# Tuning a minibinder against a DUF427 protein

The target is a DUF427 domain-containing protein from Bauldia litoralis, and the sequence used may represent a single domain of it. The binding site is a patch of strands and loops that includes both ends of this chain.

Target sequence: MKIKPVDHRVRILRDGVTIGNSTDAVRLFEVGTDFHEPVFYLPKTDVTPRVVASGRMTHCPLKGEAATLDLRDSSGRVIVTDIAWAYTAAHHFAAALTDRVGFLAGEVTVEEMAR

Starting binder, 87 residues: MSIRISVNLRIIVKSEEELLKIIKFFAKLLGVEFDDDDDDDDVVVEGYFDVGNTKTYVYFALFYGYDDEDKKYYLFINIRFVFLPIN

The predicted pose of the binder on its target:
């Protein structure tokens, strides 16, 4: 498992709407029993306030405790469940993921830009 | 819009020595520094190239281990080129 700083801009979009935009993302490289697409993690301060905690938690033995996050519309109604997750207490070898938001690949589009 | 080219390979490797040779070969080929400061099973090499006014991001990720069921060393290789637009 490797966590690398991303020295370029990463935008996260859902249905053409930007929900995250960061020049301070990290990329997680990991493999289980098969290849996993590397995941961007954005600082939570670079993510729209419409991405909010669902009240559900998950535990990864390797990475630690994570809250699952939902996307809400302007009225506060959940429009996408489990779009993202945030590590609130990452283990030491995943400490760089603390206070960052990862996104479910099937629910978002990722754009990478030089600026 | 960024343009991405990805290569994903799963390779059976007979030894860790052969694995390190492969990693060093690709690091040299890509013109990136290989930093062997970690005894983790994962190796990631990355860099940026300028082509005119366009920046290209490249990474080379290798993951290896021993599959006890198959009694073989496995190697996953993910190579990605990302052409980064300015706007």
């Amino acid at each position: 498992m490797k966590i690398k700083p991303v020295d370029h801009r990463v935008r996260i979009l859902r249905d053409g709407v930007t929900i995250g935009n960061s020049t301070d993302a990290v990329r997680l490289f990991e493999v289980g029993t098969d290849f996993h697409e590397p995941v961007f993690y954005l600082p939570k301060t670079d993510v729209t306030p419409r991405v909010v905690a669902s009240g559900r938690m998950t535990h990864c033995p390797l990475k630690g405790e994570a809250a699952t996050l939902d996307l809400r519309d302007s009225s506060g109604r959940v429009i996408v469940t489990d779009i993202a997750w945030a590590y609130t207490a990452a283990h030491h070898f995943a400490a760089a993921l603390t206070d960052r938001v990862g996104f479910l690949a099937g629910e978002v589009t990722v754009e990478e830009m030089a600026r | 819009m960024s343009i991405r080219i990805s290569v994903n390979l799963r390779i059976i490797v007979k030894s860790e020595e052969e694995l390190l040779k492969i990693i060093k070969f690709f690091a040299k080929l890509l013109g990136v520094e290989f930093d062997d400061d970690d005894d983790d099973d994962d190796v990631v090499v990355e860099g940026y190239f300028d082509v005119g006014n366009t920046k290209t991001y490249v990474y080379f990720a290798l993951f290896y281990g021993y599959d006890d069921e198959d009694k073989k060393y496995y190697l996953f290789i993910n190579i990605r080129f990302v052409f980064l637009p300015i706007n």

Every structure and binding effect described here was computed, not measured. Each variant carried one or two binder substitutions and was compared with the current lead, initially the starting design.

## P85I

The predicted effect of P85I on binding was detrimental. Pro85, in a binder loop, had made a backbone hydrogen bond with the target's Ala114, while the isoleucine variant could not be placed reliably. Proline restricts the backbone, which may have helped set up that bond.

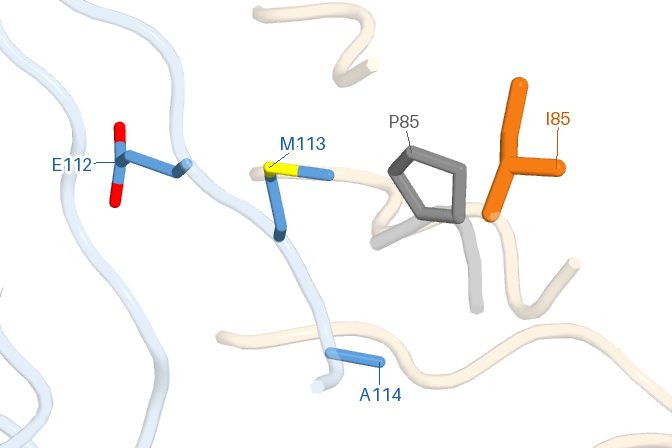
P85I near the target's Glu112, Met113 and Ala114, with the old side chain in gray, the new one in orange and target residues in blue. In every panel, a dashed line is a polar contact in that particular model; only those that persist from model to model count as bonds in the text.

## D38I

Under D38I, the modelled interaction with the target was essentially unaffected. The binder's loop residue Asp38 only grazed the target's Lys2, and isoleucine found no lasting contact, so there was apparently little to lose.

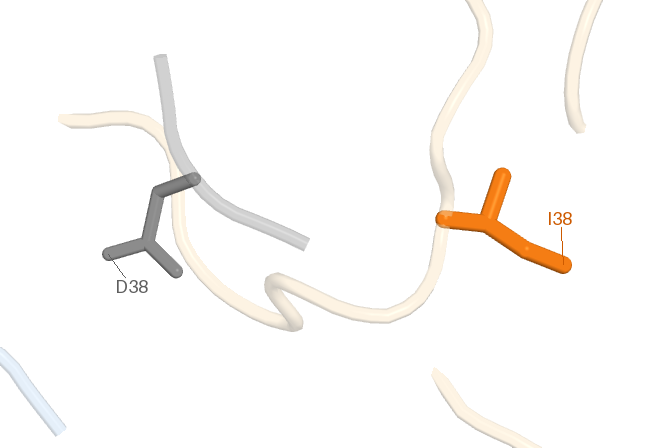
D38I with the old binder overlaid on the new pose, and no target residue close enough to draw.

## Y48I+F63A

Binding-wise, Y48I+F63A was predicted to be severely impaired. On binder strand 2, Tyr48 had packed against and hydrogen-bonded to the target's Asp7 and His8. On strand 3, Phe63 had covered the target's Phe29, Glu30, Val31 and Phe35. The variant had no dependable pose. Losing either the polar bonds or the hydrophobic cover could have been responsible.

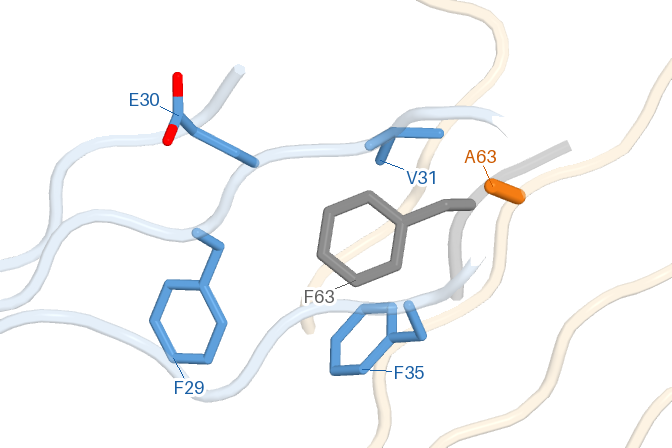
F63A beside the target's Phe29, Glu30, Val31 and Phe35.

## R80Y

The R80Y variant was predicted to bind less strongly. Arg80, on binder strand 4, formed a salt bridge with the target's Glu37 while lying near the like-charged Arg27. Tyrosine removed both the attraction and the repulsion, and the pose became uncertain, suggesting that the salt bridge mattered more.

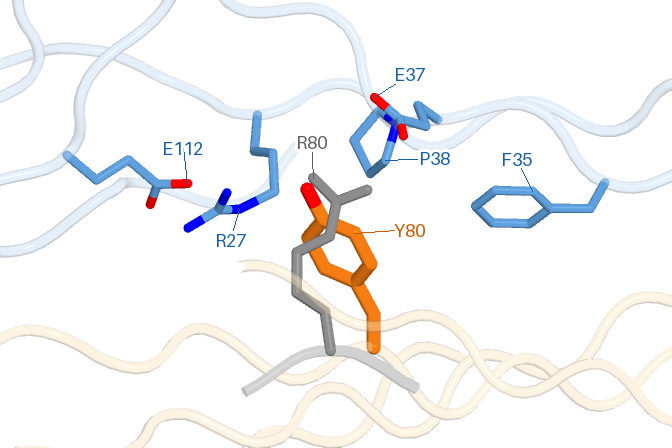
R80Y among target residues including Arg27, Phe35 and Glu37.

## N78W

With N78W, binding was expected to fall far below that of the current lead. Asn78, on binder strand 4, had rested against the target's Phe35. Tryptophan might seem a natural partner for that ring, but no convincing complex emerged, perhaps because it was too bulky.

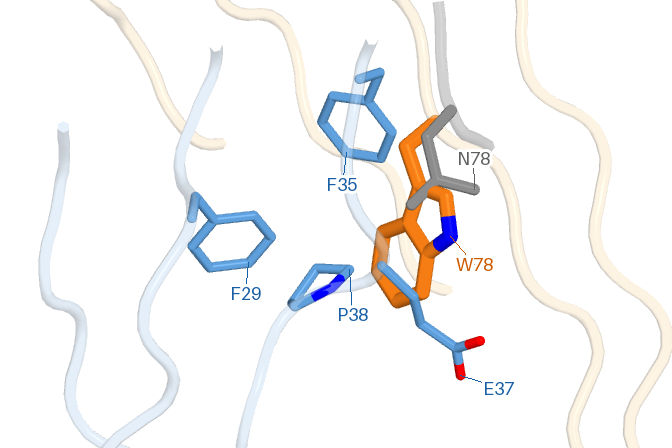
N78W near the target's Phe29, Phe35, Glu37 and Pro38.

## Y59F

The computed effect of Y59F on binding was strongly detrimental. Tyr59, on binder strand 3, had packed against the target's Arg27 and Phe29. Removing just its hydroxyl left the binding mode unresolved. That hydroxyl had no identified hydrogen bond to the target, so the contacts did not explain the loss.

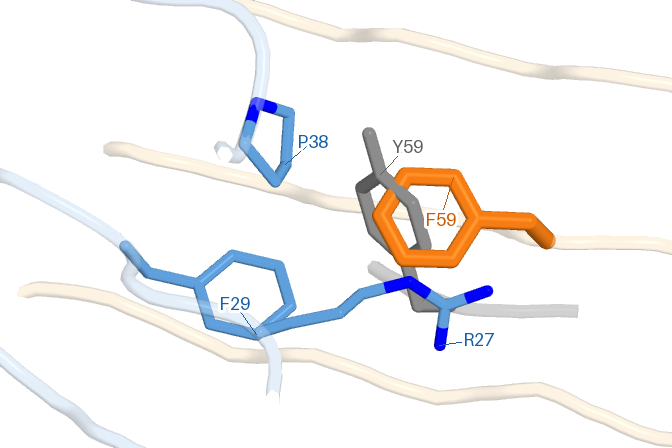
Y59F beside the target's Arg27, Phe29 and Pro38.

## D38L

Under D38L, the interaction was predicted to be about the same. Like isoleucine, leucine gave up the glancing contact with the target's Lys2 and formed no stable replacement. Elsewhere, the binder's Tyr57 gained a hydrogen bond to the target's Arg27, and the binder's Arg80 no longer lay close to that arginine, without evident benefit. The starting design remained the lead.

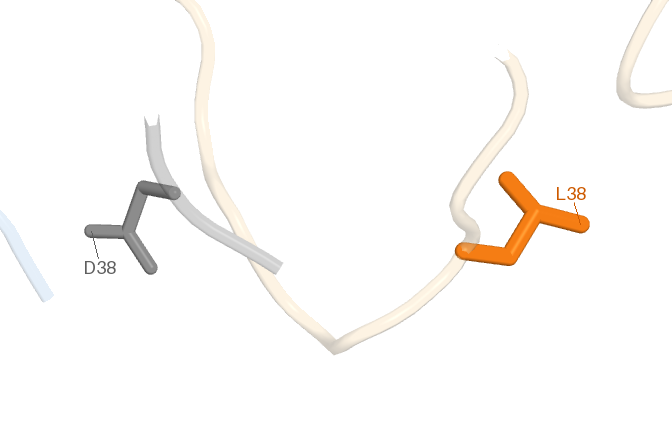
D38L with the old binder overlaid on the new pose, and no target residue within drawing range.

## F63L

In terms of predicted binding, F63L was an improvement. Leucine kept the packing against the target's Phe29 and Val31 but let go of Glu30 and Phe35, while the binder's Ile86 picked up the target's Arg115. A smaller, still hydrophobic side chain may have let the surfaces settle together more comfortably. This variant became the current lead.

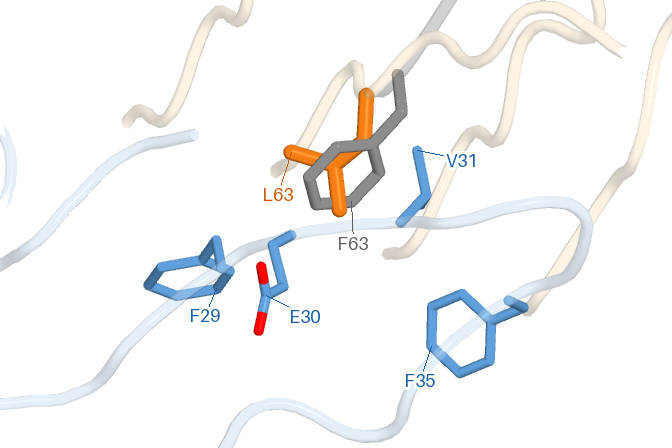
F63L facing the target's Phe29, Glu30, Val31 and Phe35.

## K55E

The K55E variant was predicted to bind much less strongly. In the current lead, Lys55 on binder strand 3 leaned on the target's Ala114, and with glutamate the complex was poorly defined. That modest contact hardly explained the drop. Adding negative charge to an already acidic binder may have contributed.

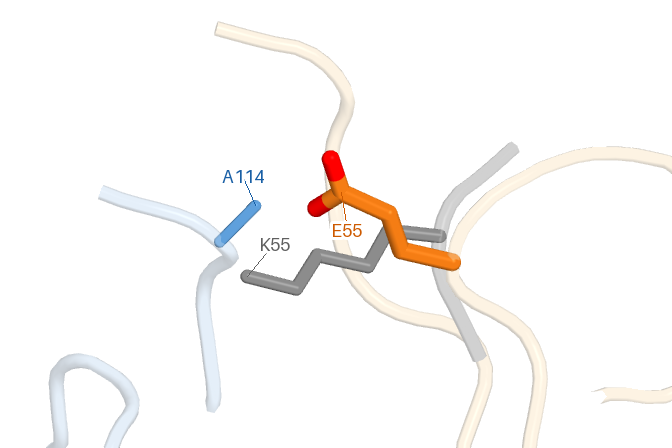
K55E near the target's Ala114, with the variant overlaid on the earlier design's pose.

## V44Y+R80N

With V44Y+R80N, binding was expected to decrease sharply, and no trustworthy pose was found. Val44, on binder strand 2, had nestled against the target's Lys2, Lys4 and Phe29, where tyrosine may have been too large. Asparagine at binder position 80 also lacked the charge to pair with the target's Glu37. The two effects could not be separated.

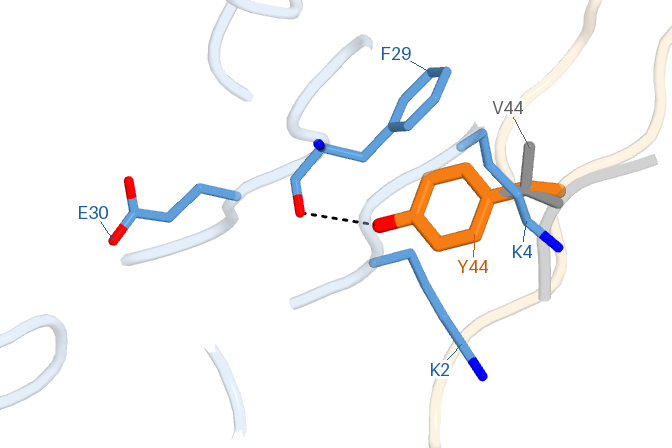
V44Y among the target's Lys2, Lys4, Phe29 and Glu30.

## S2T

The modelled effect of S2T on binding was favorable. In a loop at the binder's N terminus, threonine kept serine's hydrogen bond to the backbone of the target's Glu112, as both have a hydroxyl. Packing against Glu112 was lost, as was the contact between the binder's Ile86 and the target's Arg115, so the contacts did not account for the gain. S2T joined F63L in the lead.

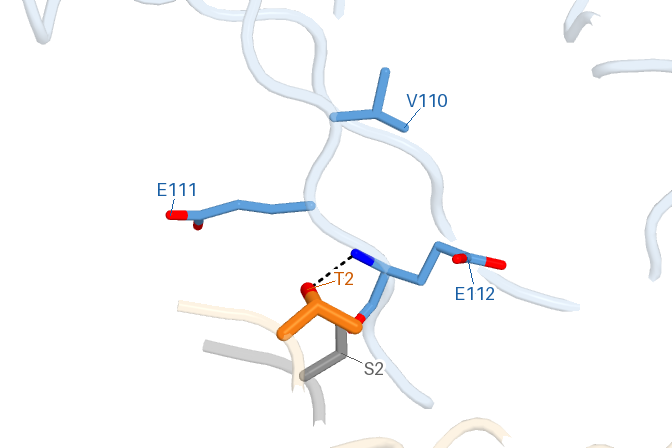
S2T beside the target's Val110, Glu111 and Glu112.

## R80V+P85L

Under R80V+P85L, the predicted interaction was strongly disfavored, and the binder's placement became unreliable. Valine could not preserve the salt bridge from Arg80 to the target's Glu37, while leucine replaced the proline whose backbone bonded to the target's Ala114. The result fitted the earlier replacements of Arg80, although it isolated neither substitution.

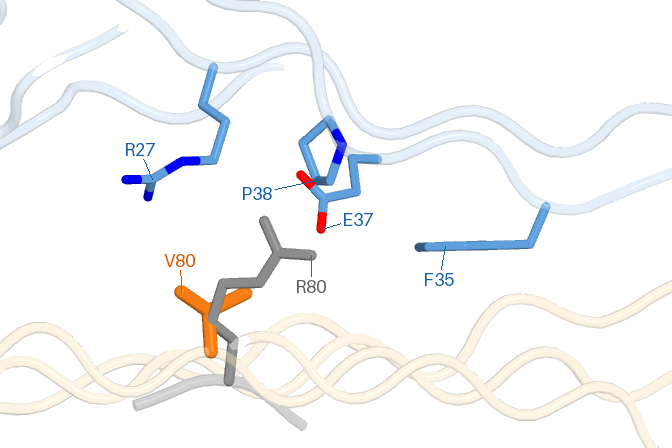
R80V near the target's Arg27, Phe35, Glu37 and Pro38.

## A61E

Computed binding was badly impaired by A61E. Ala61, on binder strand 3, had sat against the target's Phe29, and the glutamate variant yielded no clear pose. A longer, charged side chain probably fitted poorly against that aromatic surface, where it would have to shed water.

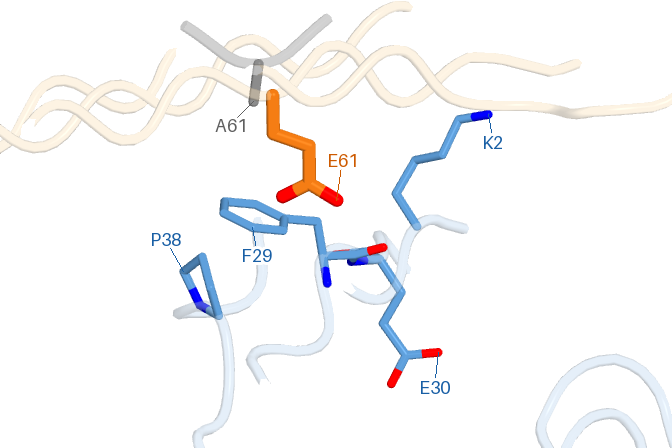
A61E near the target's Lys2, Phe29, Glu30 and Pro38, with the variant overlaid on the earlier design's pose.

## F76K

The F76K variant was expected to bind far less strongly. Phe76, on binder strand 4, had packed against the target's Val31, Asp34 and Phe35. Lysine retained only Phe35 of these and hydrogen-bonded to the backbone of the target's Thr33.

Elsewhere, the binder's Asp42, Glu46 and Tyr57 gained polar contacts, but Asp42 lost its bond to the target's Met1, Glu46 came off the target's Lys4, and Ala61 left the target's Phe29. The new polar contacts apparently did not repay the lost packing.

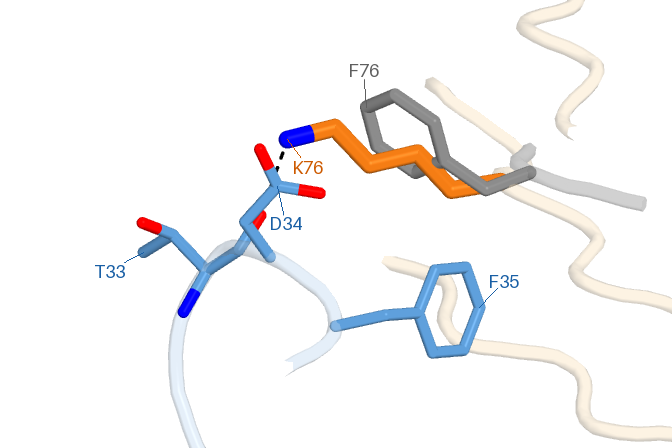
F76K near the target's Thr33, Asp34 and Phe35, with the old binder overlaid on the new pose.

## D42F+P85L

With D42F+P85L, binding was expected to increase relative to the current lead. On binder strand 2, Asp42 had hydrogen-bonded to the backbone of the target's Met1 and touched Lys2. Phenylalanine instead bonded to Lys2 through its backbone and packed against the target's Lys2, Phe29, Val31 and Phe35, bringing a ring to a largely hydrophobic patch.

Leu85 kept the backbone bond to the target's Ala114, added one to Glu112, and packed against Glu111 and Met113. Proline lacks a backbone NH, so replacing it may have allowed this strand-like pairing, though isoleucine had shown that an NH was not enough.

Other binder residues shifted too. Tyr57 reached the target's Arg27, Tyr59 reached Pro38, and Ala61 moved from Phe29 to Phe35. Leu63 left the target's Phe29, and Phe76 left Val31. Neither substitution was tested alone, so the credit went to the pair, and both entered the lead.

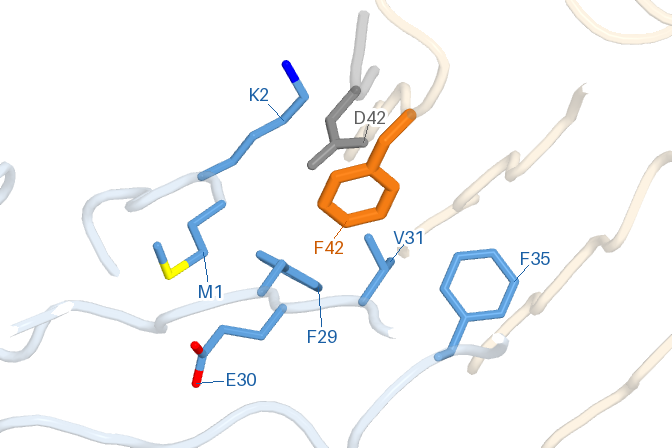
D42F among target residues including Lys2, Phe29, Val31 and Phe35.

## A61E on the D42F+P85L lead

The predicted effect of A61E here was strongly detrimental. The binder's Ala61 now lay against the target's Phe35, and glutamate again left the pose in doubt. Whichever ring it faced, this position seemed unsuited to a larger, charged residue.

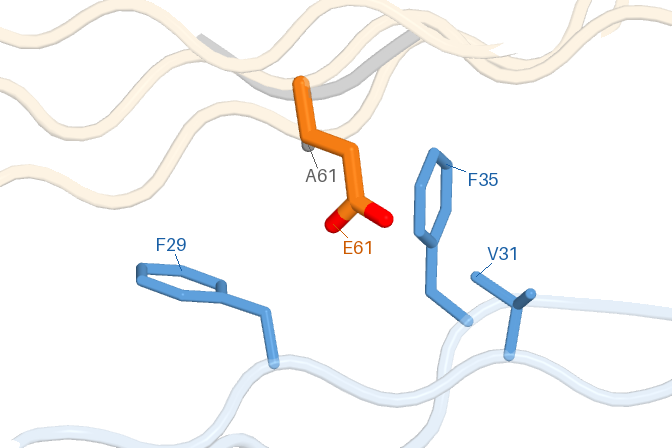
A61E near the target's Phe29, Val31 and Phe35, with the variant overlaid on the earlier design's pose.

## E16K+K55E

Under E16K+K55E, the modelled interaction was heavily disfavored, with no credible pose. Neither Glu16, in the binder's first helix, nor Lys55 had a persistent target contact in this lead, so contacts offered no explanation. K55E had fared poorly alone, making it a suspect. However, this pair preserved net charge, so overall acidity could not explain both results.

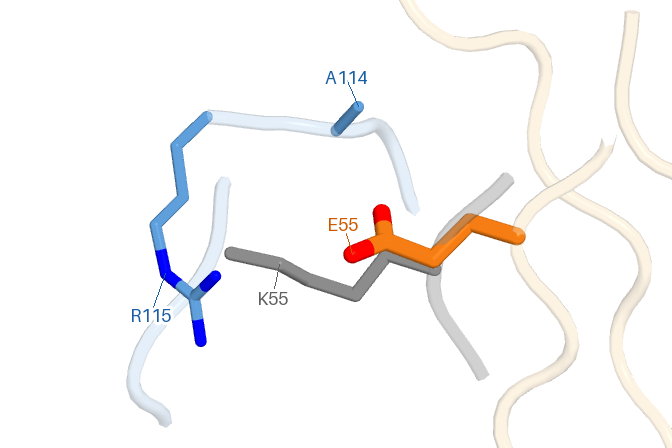
K55E near the target's Ala114 and Arg115.

## F76K on the D42F+P85L lead

Binding-wise, F76K was predicted to leave this lead about unchanged. The binder's Phe76 now touched only the target's Asp34. Lysine again bonded to the backbone of the target's Thr33 and packed against Phe35, while the binder's Arg10 lost its salt bridge with Asp34. With Phe42 covering the target's Val31 and Phe35, the ring at position 76 may have become dispensable. The substitution was not kept.

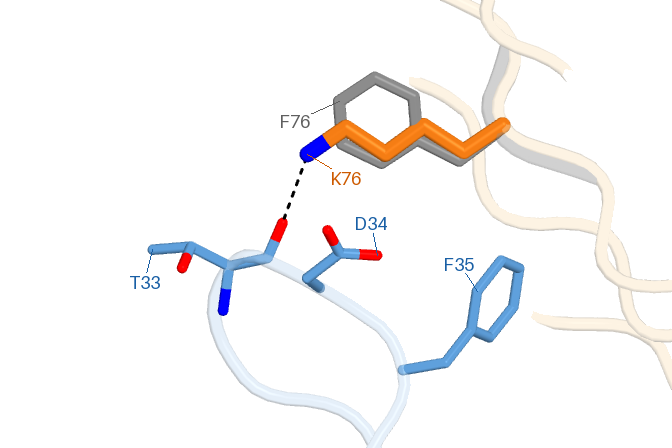
F76K beside the target's Thr33, Asp34 and Phe35.

## What this target wants from a binder

The best design carried S2T+D42F+F63L+P85L. It was predicted to bind far better than the start, with a confidently modelled interface.

Final binder sequence: MTIRISVNLRIIVKSEEELLKIIKFFAKLLGVEFDDDDDDDFVVVEGYFDVGNTKTYVYFALLYGYDDEDKKYYLFINIRFVFLLIN

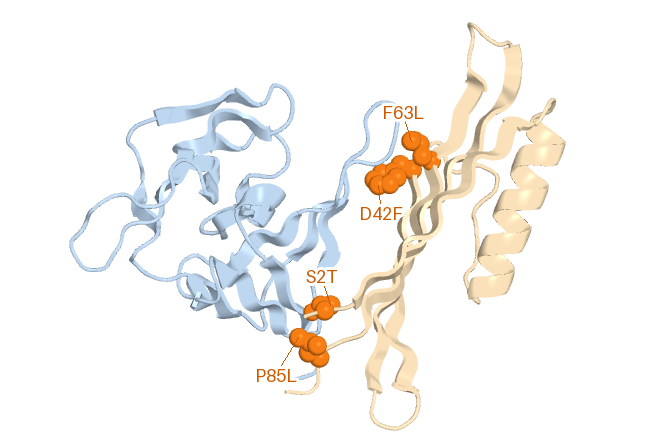
The final complex, with the target in pale blue, the binder in pale orange and side chains that differ from the start as orange spheres.

The predictions favored well-fitted hydrophobic cover over the target's Phe29, Val31 and Phe35, supplied by the binder's Phe42, Val44, Tyr59, Ala61 and Leu63. Size appeared to matter: leucine outperformed phenylalanine at position 63, and Asn78 outperformed tryptophan.

Around that patch, they favored keeping the binder's Arg80 opposite the target's Glu37 and pairing with the backbone of the target's C-terminal stretch, through Thr2, Arg4 and Leu85. The binder's Tyr48 also supplied hydrogen bonds to the target's Asp7 and His8, although it was never changed alone, and Leu85 was favorable only in the variant with Phe42.

The predictions argued against glutamate at binder positions 55 and 61, phenylalanine at 59, isoleucine at 85 and an uncharged residue at 80. Position 38 tolerated both hydrophobic replacements, while position 76 accepted lysine only once D42F+P85L was in place.